Mutating a minibinder against a bacterial DsrE/DsrF-like domain containing protein

Target, the DsrE/DsrF-like domain containing protein: MNKLFVLWKTDNLIDIEQMVIPYIHHSKKMGWWDEIEVMIWGASQKVVANNFSIKVDIEAMKHDGIKFNACKSCSDNLCVSNELSALGVDVVYTGEILTDRLQSDEYKVITF

Starting minibinder: DIGFRMTIRHYIDPRDGKRVFIVTVTAYKDNHNDPGGFTPEEAEELIKEMIEELREEWKQYARDRGISIDIEITAELNEDGNVEVVAETKIN

Computed backbone of the complex, before any changes:
Amino acid sequence: MNKLFVLWKTDNLIDIEQMVIPYIHHSKKMGWWDEIEVMIWGASQKVVANNFSIKVDIEAMKHDGIKFNACKSCSDNLCVSNELSALGVDVVYTGEILTDRLQSDEYKVITF
Amino acid sequence: DIGFRMTIRHYIDPRDGKRVFIVTVTAYKDNHNDPGGFTPEEAEELIKEMIEELREEWKQYARDRGISIDIEITAELNEDGNVEVVAETKIN
Repeated sequence: MNKLFVLWKTDNLIDIEQMVIPYIHHSKKMGWWDEIEVMIWGASQKVVANNFSIKVDIEAMKHDGIKFNACKSCSDNLCVSNELSALGVDVVYTGEILTDRLQSDEYKVITF
Repeated sequence: DIGFRMTIRHYIDPRDGKRVFIVTVTAYKDNHNDPGGFTPEEAEELIKEMIEELREEWKQYARDRGISIDIEITAELNEDGNVEVVAETKIN
């Protein structure tokens, strides 16, 4: 079973639109990964909270079976927890999740 | 002050297999001084602005991706005194 864990931190719109979202979405749709889990961690949260096109893309990815969570400490500090929750992003404390995915033999981990 | 909420939902139209997004934007007054919400006059002007903005967001989304979309937008002042604008957008 091929599992990808994505730590998405970048707030660079060019990279998000040209690389991050296209790879995550396309690779899932092509079946290259059986599971993709995305953690929205840090500055990326403000871009997701404020960008219509990215919200639409996340909704499509979520319905195509991609899982999204977000660091609650970050989202509370950035005041975007409500926006992320409204998109169906699982807003939780993420330290143990990230550590588990990094230590696991089940996941390949990439950071954007 | 005016607060806004947005939700986005998505389904696949079983008749043709195309994606359909439903974007709901709700505007509300977020202070105690306006317990009844928007008046019809306030709502009319706000609805025009919200429709124009949401339509442009969708048009930009389509232009950036080189795709064709069909947009239907409805709006109302609801019983809670909030303005609700709904875009149903089909990706061709």

All structures and binding changes described here were predicted by computation, and none was checked by experiment.

1. The first step made three mutations in the binder: I to V at position 8, E to D at position 57 and R to K at position 65. Predicted affinity increased, and this design became the reference. On the first strand, I8 had touched target K55, V56, E59 and L87, whereas the smaller V8 reached only E59, and binder M6 picked up K55. In the first helix, binder D57 still lay against target F52, and K65 preserved the salt bridge to target D57. These contacts did not clearly explain the gain, and no single mutation could be credited.

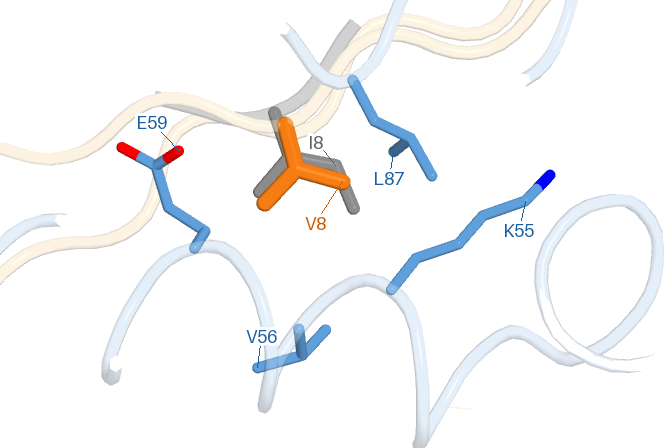
I to V at position 8, with the old side chain in gray, the new one in orange and target K55, V56, E59 and L87 in blue. Only one of the repeated predictions is pictured each time, with dashes for its possible hydrogen bonds; the text counts only contacts that most of the models share.

2. Changing Y to F at position 61, in the binder's first helix, gave a predicted loss. The ring still rested on target S53 and V56, but without the hydroxyl it could not hydrogen bond to target D57. That bond therefore appeared to be a useful part of the tyrosine's contribution.

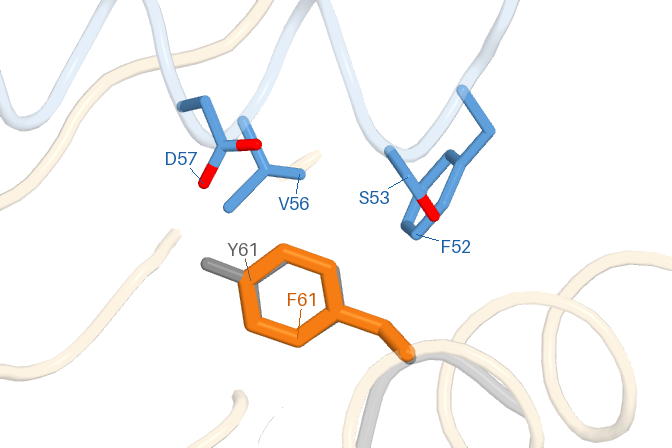
Y to F at position 61, with target F52, S53, V56 and D57.

3. With F to H at position 21, on the second strand, the design was predicted to bind more weakly. F21 had covered target V56 and E59, while histidine reached only V56, and binder M6 also lost target K55. The smaller, more polar ring was probably a poorer match for the valine and the carbon stem of the glutamate.

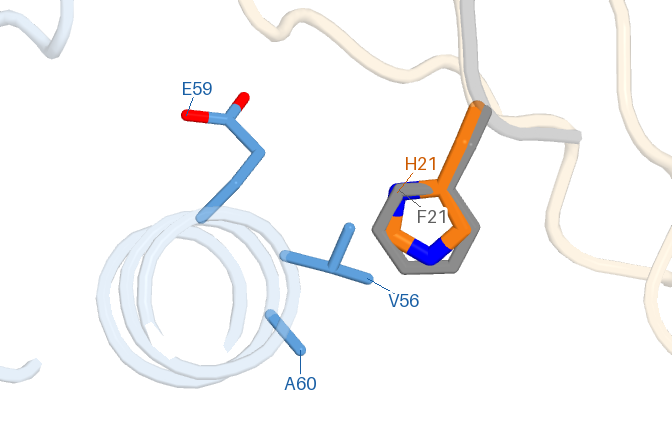
F to H at position 21, with target V56, E59 and A60.

4. The mutation W to F at position 58 decreased predicted affinity sharply. From the binder's helix, tryptophan had spanned target F52 and V56, but phenylalanine touched only F52. Aromatic character alone seemed insufficient here, with the larger double ring needed to cover the hydrophobic patch.

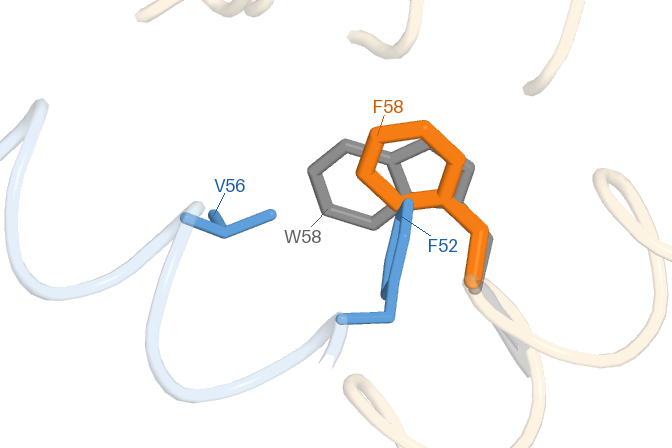
W to F at position 58, with target F52 and V56.

5. A predicted loss followed F to R at position 21. Arginine formed a salt bridge with target E59, but the ring's packing against V56 and E59 disappeared, as did the backbone hydrogen bond from binder H10 to E59. The new charge pair apparently did not repay what it displaced.

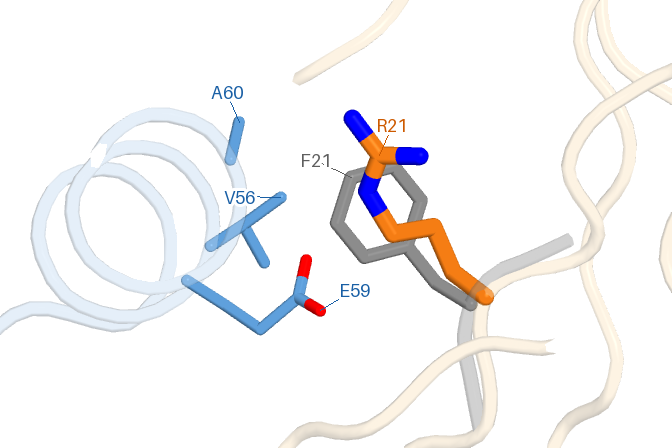
F to R at position 21, with target V56, E59 and A60.

6. Mutating W to M at position 58 produced a large predicted loss. The complex could not be modelled with confidence, so the methionine's contacts were unknown. A slim, flexible side chain plausibly could not replace the broad surface that tryptophan had laid over target F52 and V56.

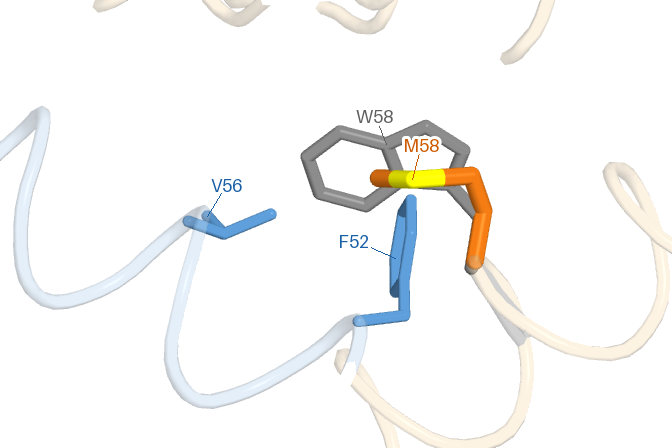
W to M at position 58, with target F52 and V56.

7. On the second strand, V to S at position 23 lowered predicted affinity. Valine had been one of several binder side chains surrounding target F52, whereas serine made no lasting target contact. Binder M6 lost target K55 as well. A small polar group likely left the nonpolar enclosure around F52 incomplete.

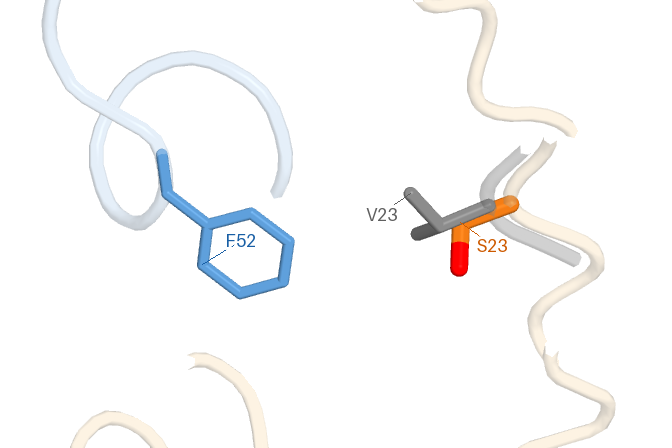
V to S at position 23, with target F52.

8. This step combined M to P at position 6, I to F at position 12 and F to M at position 21, and the design was predicted to bind much more weakly. P6 kept target K55 but gave up F52. F12 made a new contact with target H63, and M21 retained V56 and E59. Proline lacks a backbone NH and often disrupts strands, which made it a reasonable suspect, although its effect was not isolated.

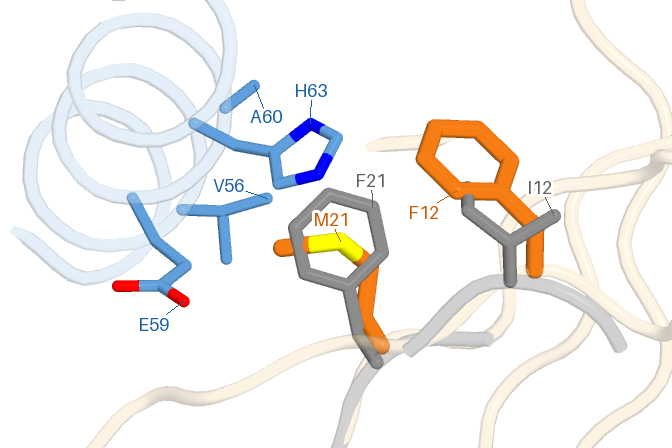
F to M at position 21 and I to F at position 12, with target V56, E59, A60 and H63.

9. Swapping D to N at position 57 of the binder left predicted affinity essentially unchanged, and the reference kept its aspartate. Both of these similarly sized side chains sat against target F52, suggesting that the negative charge mattered little to that contact.

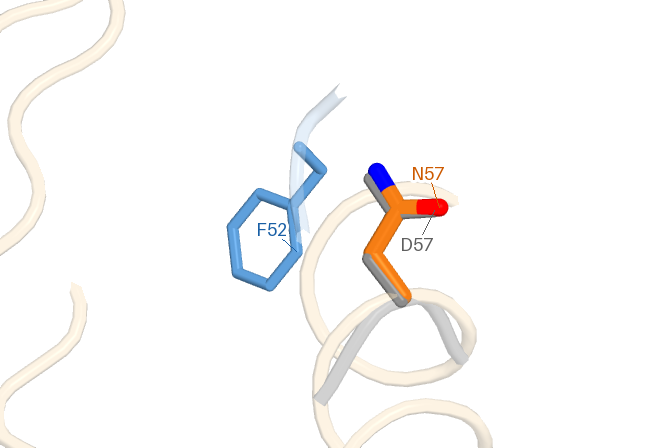
D to N at binder position 57, with target F52.

10. Predicted affinity fell steeply with Y to A at position 61. The contacts with target S53 and V56 and the hydrogen bond to target D57 all vanished. Alanine touched target F52 instead, and binder V8 reached target L87. Since the loss exceeded that in step 2, the ring probably contributed on top of the hydroxyl.

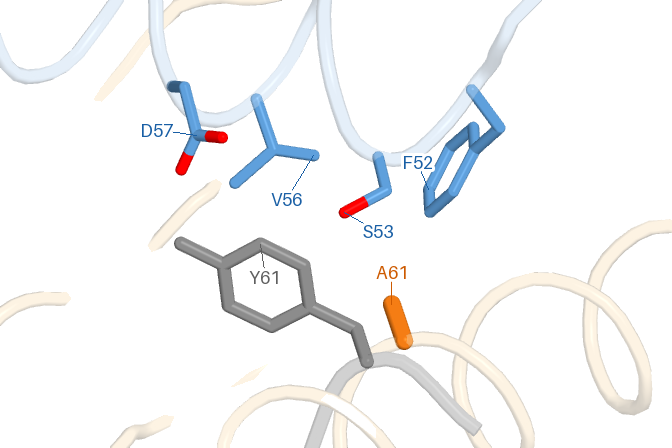
Y to A at position 61, with target F52, S53, V56 and D57.

11. Together, M to I at position 6, F to L at position 21 and K to A at position 65 caused a large predicted loss. I6 held target K55 but not F52, L21 only grazed V56 and E59, and A65 could not form the salt bridge to target D57. Packing and charge pairing deteriorated at once, so their shares of the loss could not be separated.

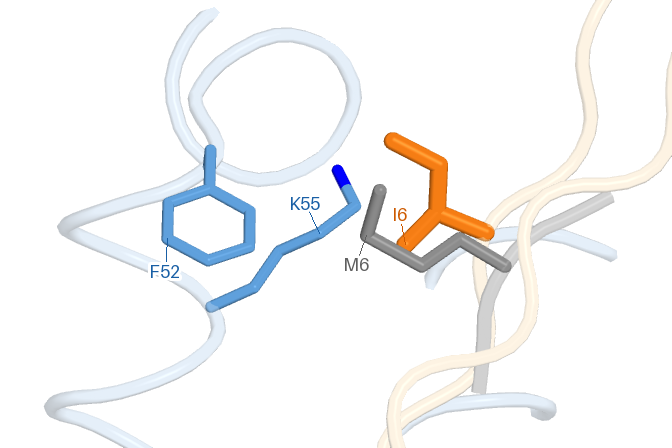
M to I at position 6, with target F52 and K55.

12. A design carrying I to W at position 12, D to N at position 57 and Y to R at position 61 was predicted to bind far more weakly. R61 looked well connected: it touched target S53 and V56, hydrogen bonded to the backbone and side chain of S53, and formed a salt bridge with target D57. N57 stayed on target F52, and W12 just brushed H63. However, binder H10 lost its backbone hydrogen bond to target E59, and F21 lost contact with that residue too. The added polar bonds, which carry a cost in shedding water, may not have offset these losses.

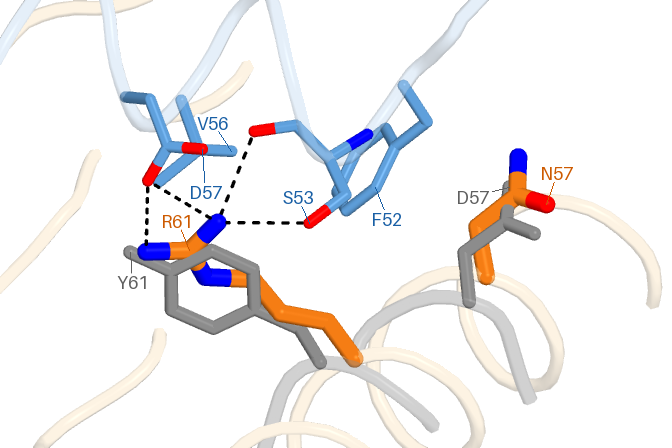
Y to R at position 61 and D to N at position 57, with target F52, S53, V56 and D57.

13. The mutations V to R at position 8, L to I at position 54 and D to N at position 57 greatly decreased predicted affinity. R8 put a positive charge beside target K55, and I54 scarcely reached F52, which N57 still touched. Binder M6 lost both F52 and K55, and the backbone hydrogen bond from H10 to target E59 broke. Binder R19 gained target A60, while binder D64 came near the like-charged target E17. As N57 had been neutral alone, repulsion and looser packing from the other mutations were the likelier causes.

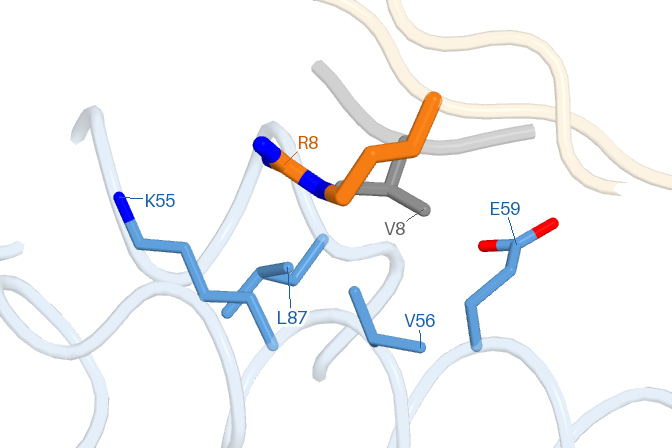
V to R at position 8, with target K55, V56, E59 and L87.

14. Combining I to R at position 12, R to Y at position 19 and Y to F at position 61 gave a predicted loss. R12, like the isoleucine before it, had no stable partner. On the second strand, position 19 traded a salt bridge with target D64 for packing and a hydrogen bond with target H63. F61 again lacked the bond to target D57, and step 2 suggested that this mutation alone could account for a loss.

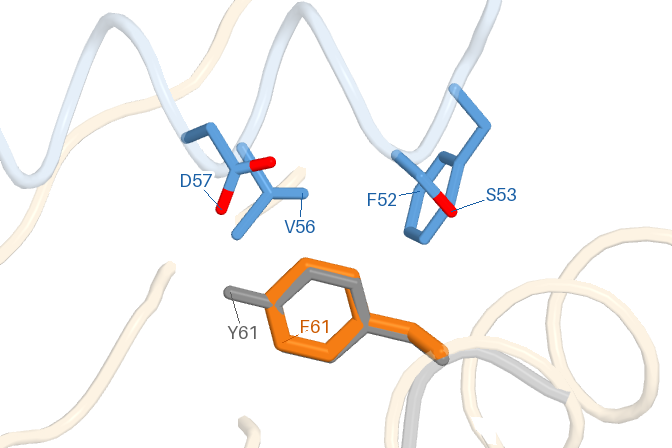
Y to F at position 61, with target F52, S53, V56 and D57.

15. With R to L at position 5, on the first strand, the design was predicted to bind more tightly and became the reference. Arginine had made no persistent target contact, but leucine settled against N82, E83 and A86 on another helix of the target. Binder T7 also gained A86, although binder R9 came close to the like-charged target K62. Leucine likely helped by extending the interface over the alanine and the carbon portions of its polar neighbours.

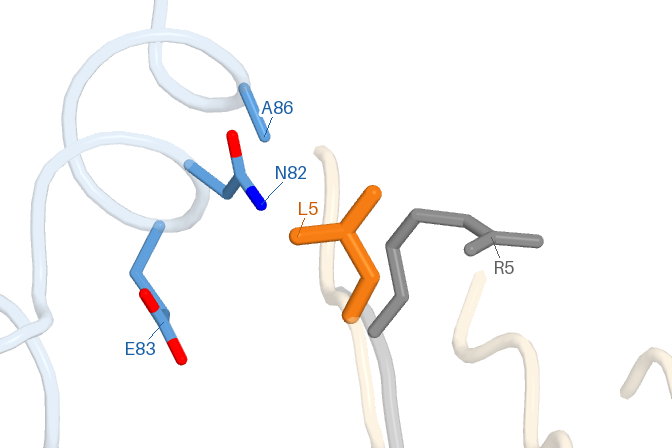
R to L at position 5, with target N82, E83 and A86.

16. Against the new reference, L to S at position 5 decreased predicted affinity. Serine lost the contacts with target N82, E83 and A86, and relief of the close approach between binder R9 and target K62 did not compensate. This supported the view that leucine's own packing mattered, beyond the removal of arginine.

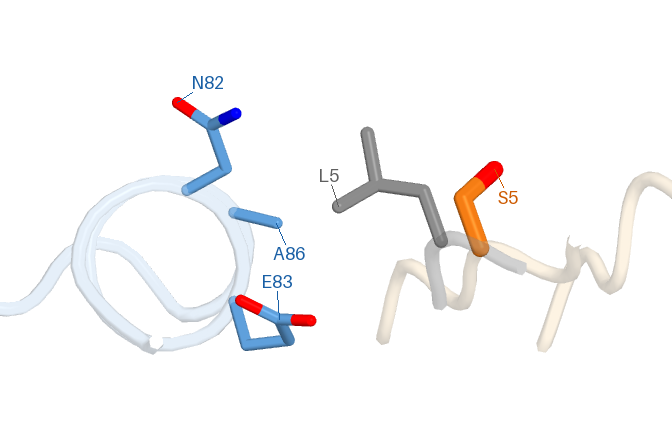
L to S at position 5, with target N82, E83 and A86.

17. Predicted affinity stayed about level with F to Y at position 4, and the mutation was not kept. Either ring on this part of the first strand only skimmed target E83, so the added hydroxyl apparently found nothing useful to do.

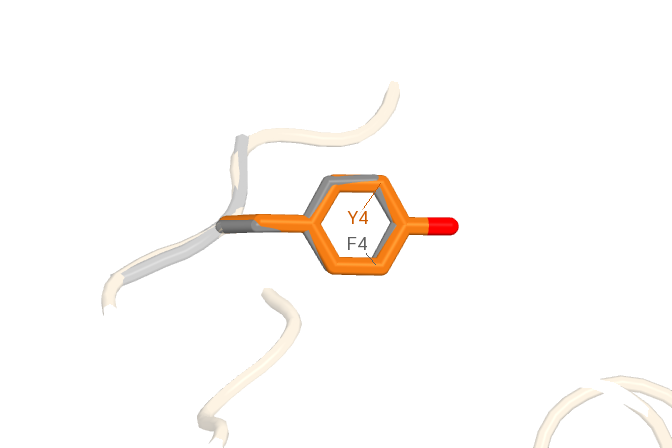
F to Y at position 4, with no target residue near enough to be drawn.

18. The mutation F to S at position 4 made no appreciable difference to predicted binding, and the reference stood. Serine had the same marginal contact with target E83, while binder R19 lost a contact with target H63. Tolerance of such a different side chain suggested that position 4 lay outside the working interface.

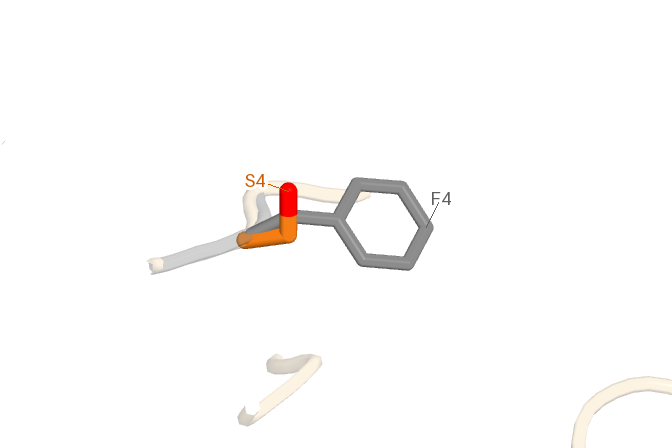
F to S at position 4, with no target residue near enough to be drawn.

19. Changing H to L at position 10, on the first strand, brought a predicted gain and was kept. Leucine gave up histidine's side-chain hydrogen bonds to target E59 and H63, but stayed in contact with both, added A60 and preserved the backbone hydrogen bond to E59. Binder R9 no longer sat close to target K62, and binder R19 lost its contact with H63. A better nonpolar fit around A60, perhaps aided by less repulsion, seemed to outweigh the lost bonds.

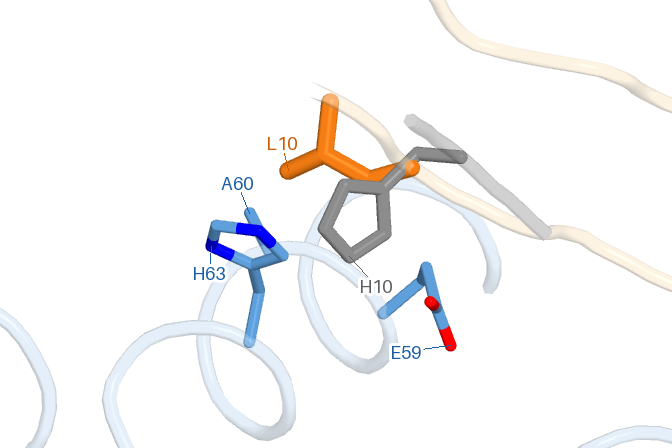
H to L at position 10, with target E59, A60 and H63.

The design from step 19 was the best overall. It carried R to L at position 5, I to V at position 8, H to L at position 10, E to D at position 57 and R to K at position 65. It was predicted to bind much more tightly than the starting design, and its interface was modelled with confidence.

Final minibinder: DIGFLMTVRLYIDPRDGKRVFIVTVTAYKDNHNDPGGFTPEEAEELIKEMIEELREDWKQYARDKGISIDIEITAELNEDGNVEVVAETKIN

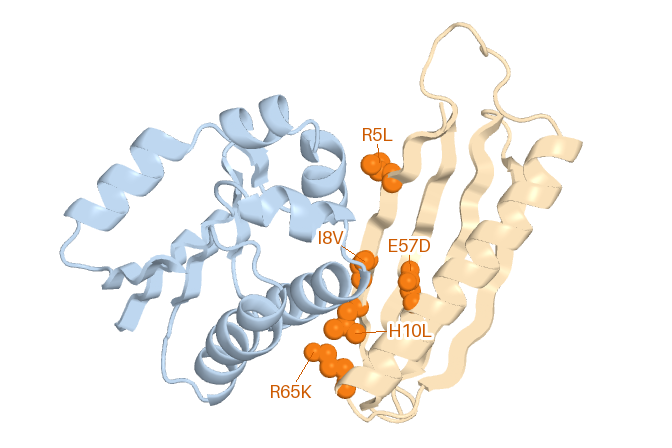
The final complex, with the target in pale blue, the binder in pale orange and side chains that differ from the start as orange spheres.

Against this target, the predictions favored thorough nonpolar coverage of target F52 and V56. Binder W58 spanned both, and neither phenylalanine nor methionine could stand in for it. M6, V23 and L54 helped enclose F52, along with position 57, where aspartate and asparagine served equally. Phenylalanine was preferred at position 21, against V56. Position 61 favored tyrosine, with its ring on target S53 and V56 and its hydroxyl bonded to target D57, which also paired with a positive side chain at binder position 65.

Along the first strand, the predictions favored leucine at position 5, facing target N82, E83 and A86, and at position 10, facing E59, A60 and H63 with the backbone hydrogen bond to E59 intact. Position 8 accommodated a small hydrophobic residue, and position 4 was permissive. The clearest things to avoid were shrinking the aromatics at positions 58 and 61 and placing polar residues at positions 5, 21 or 23. Proline at position 6 and a positive charge at position 8, beside target K55, also looked unfavorable, though both were tried only in combinations. New salt bridges brought no predicted gain when they came at the expense of existing packing and the backbone hydrogen bond.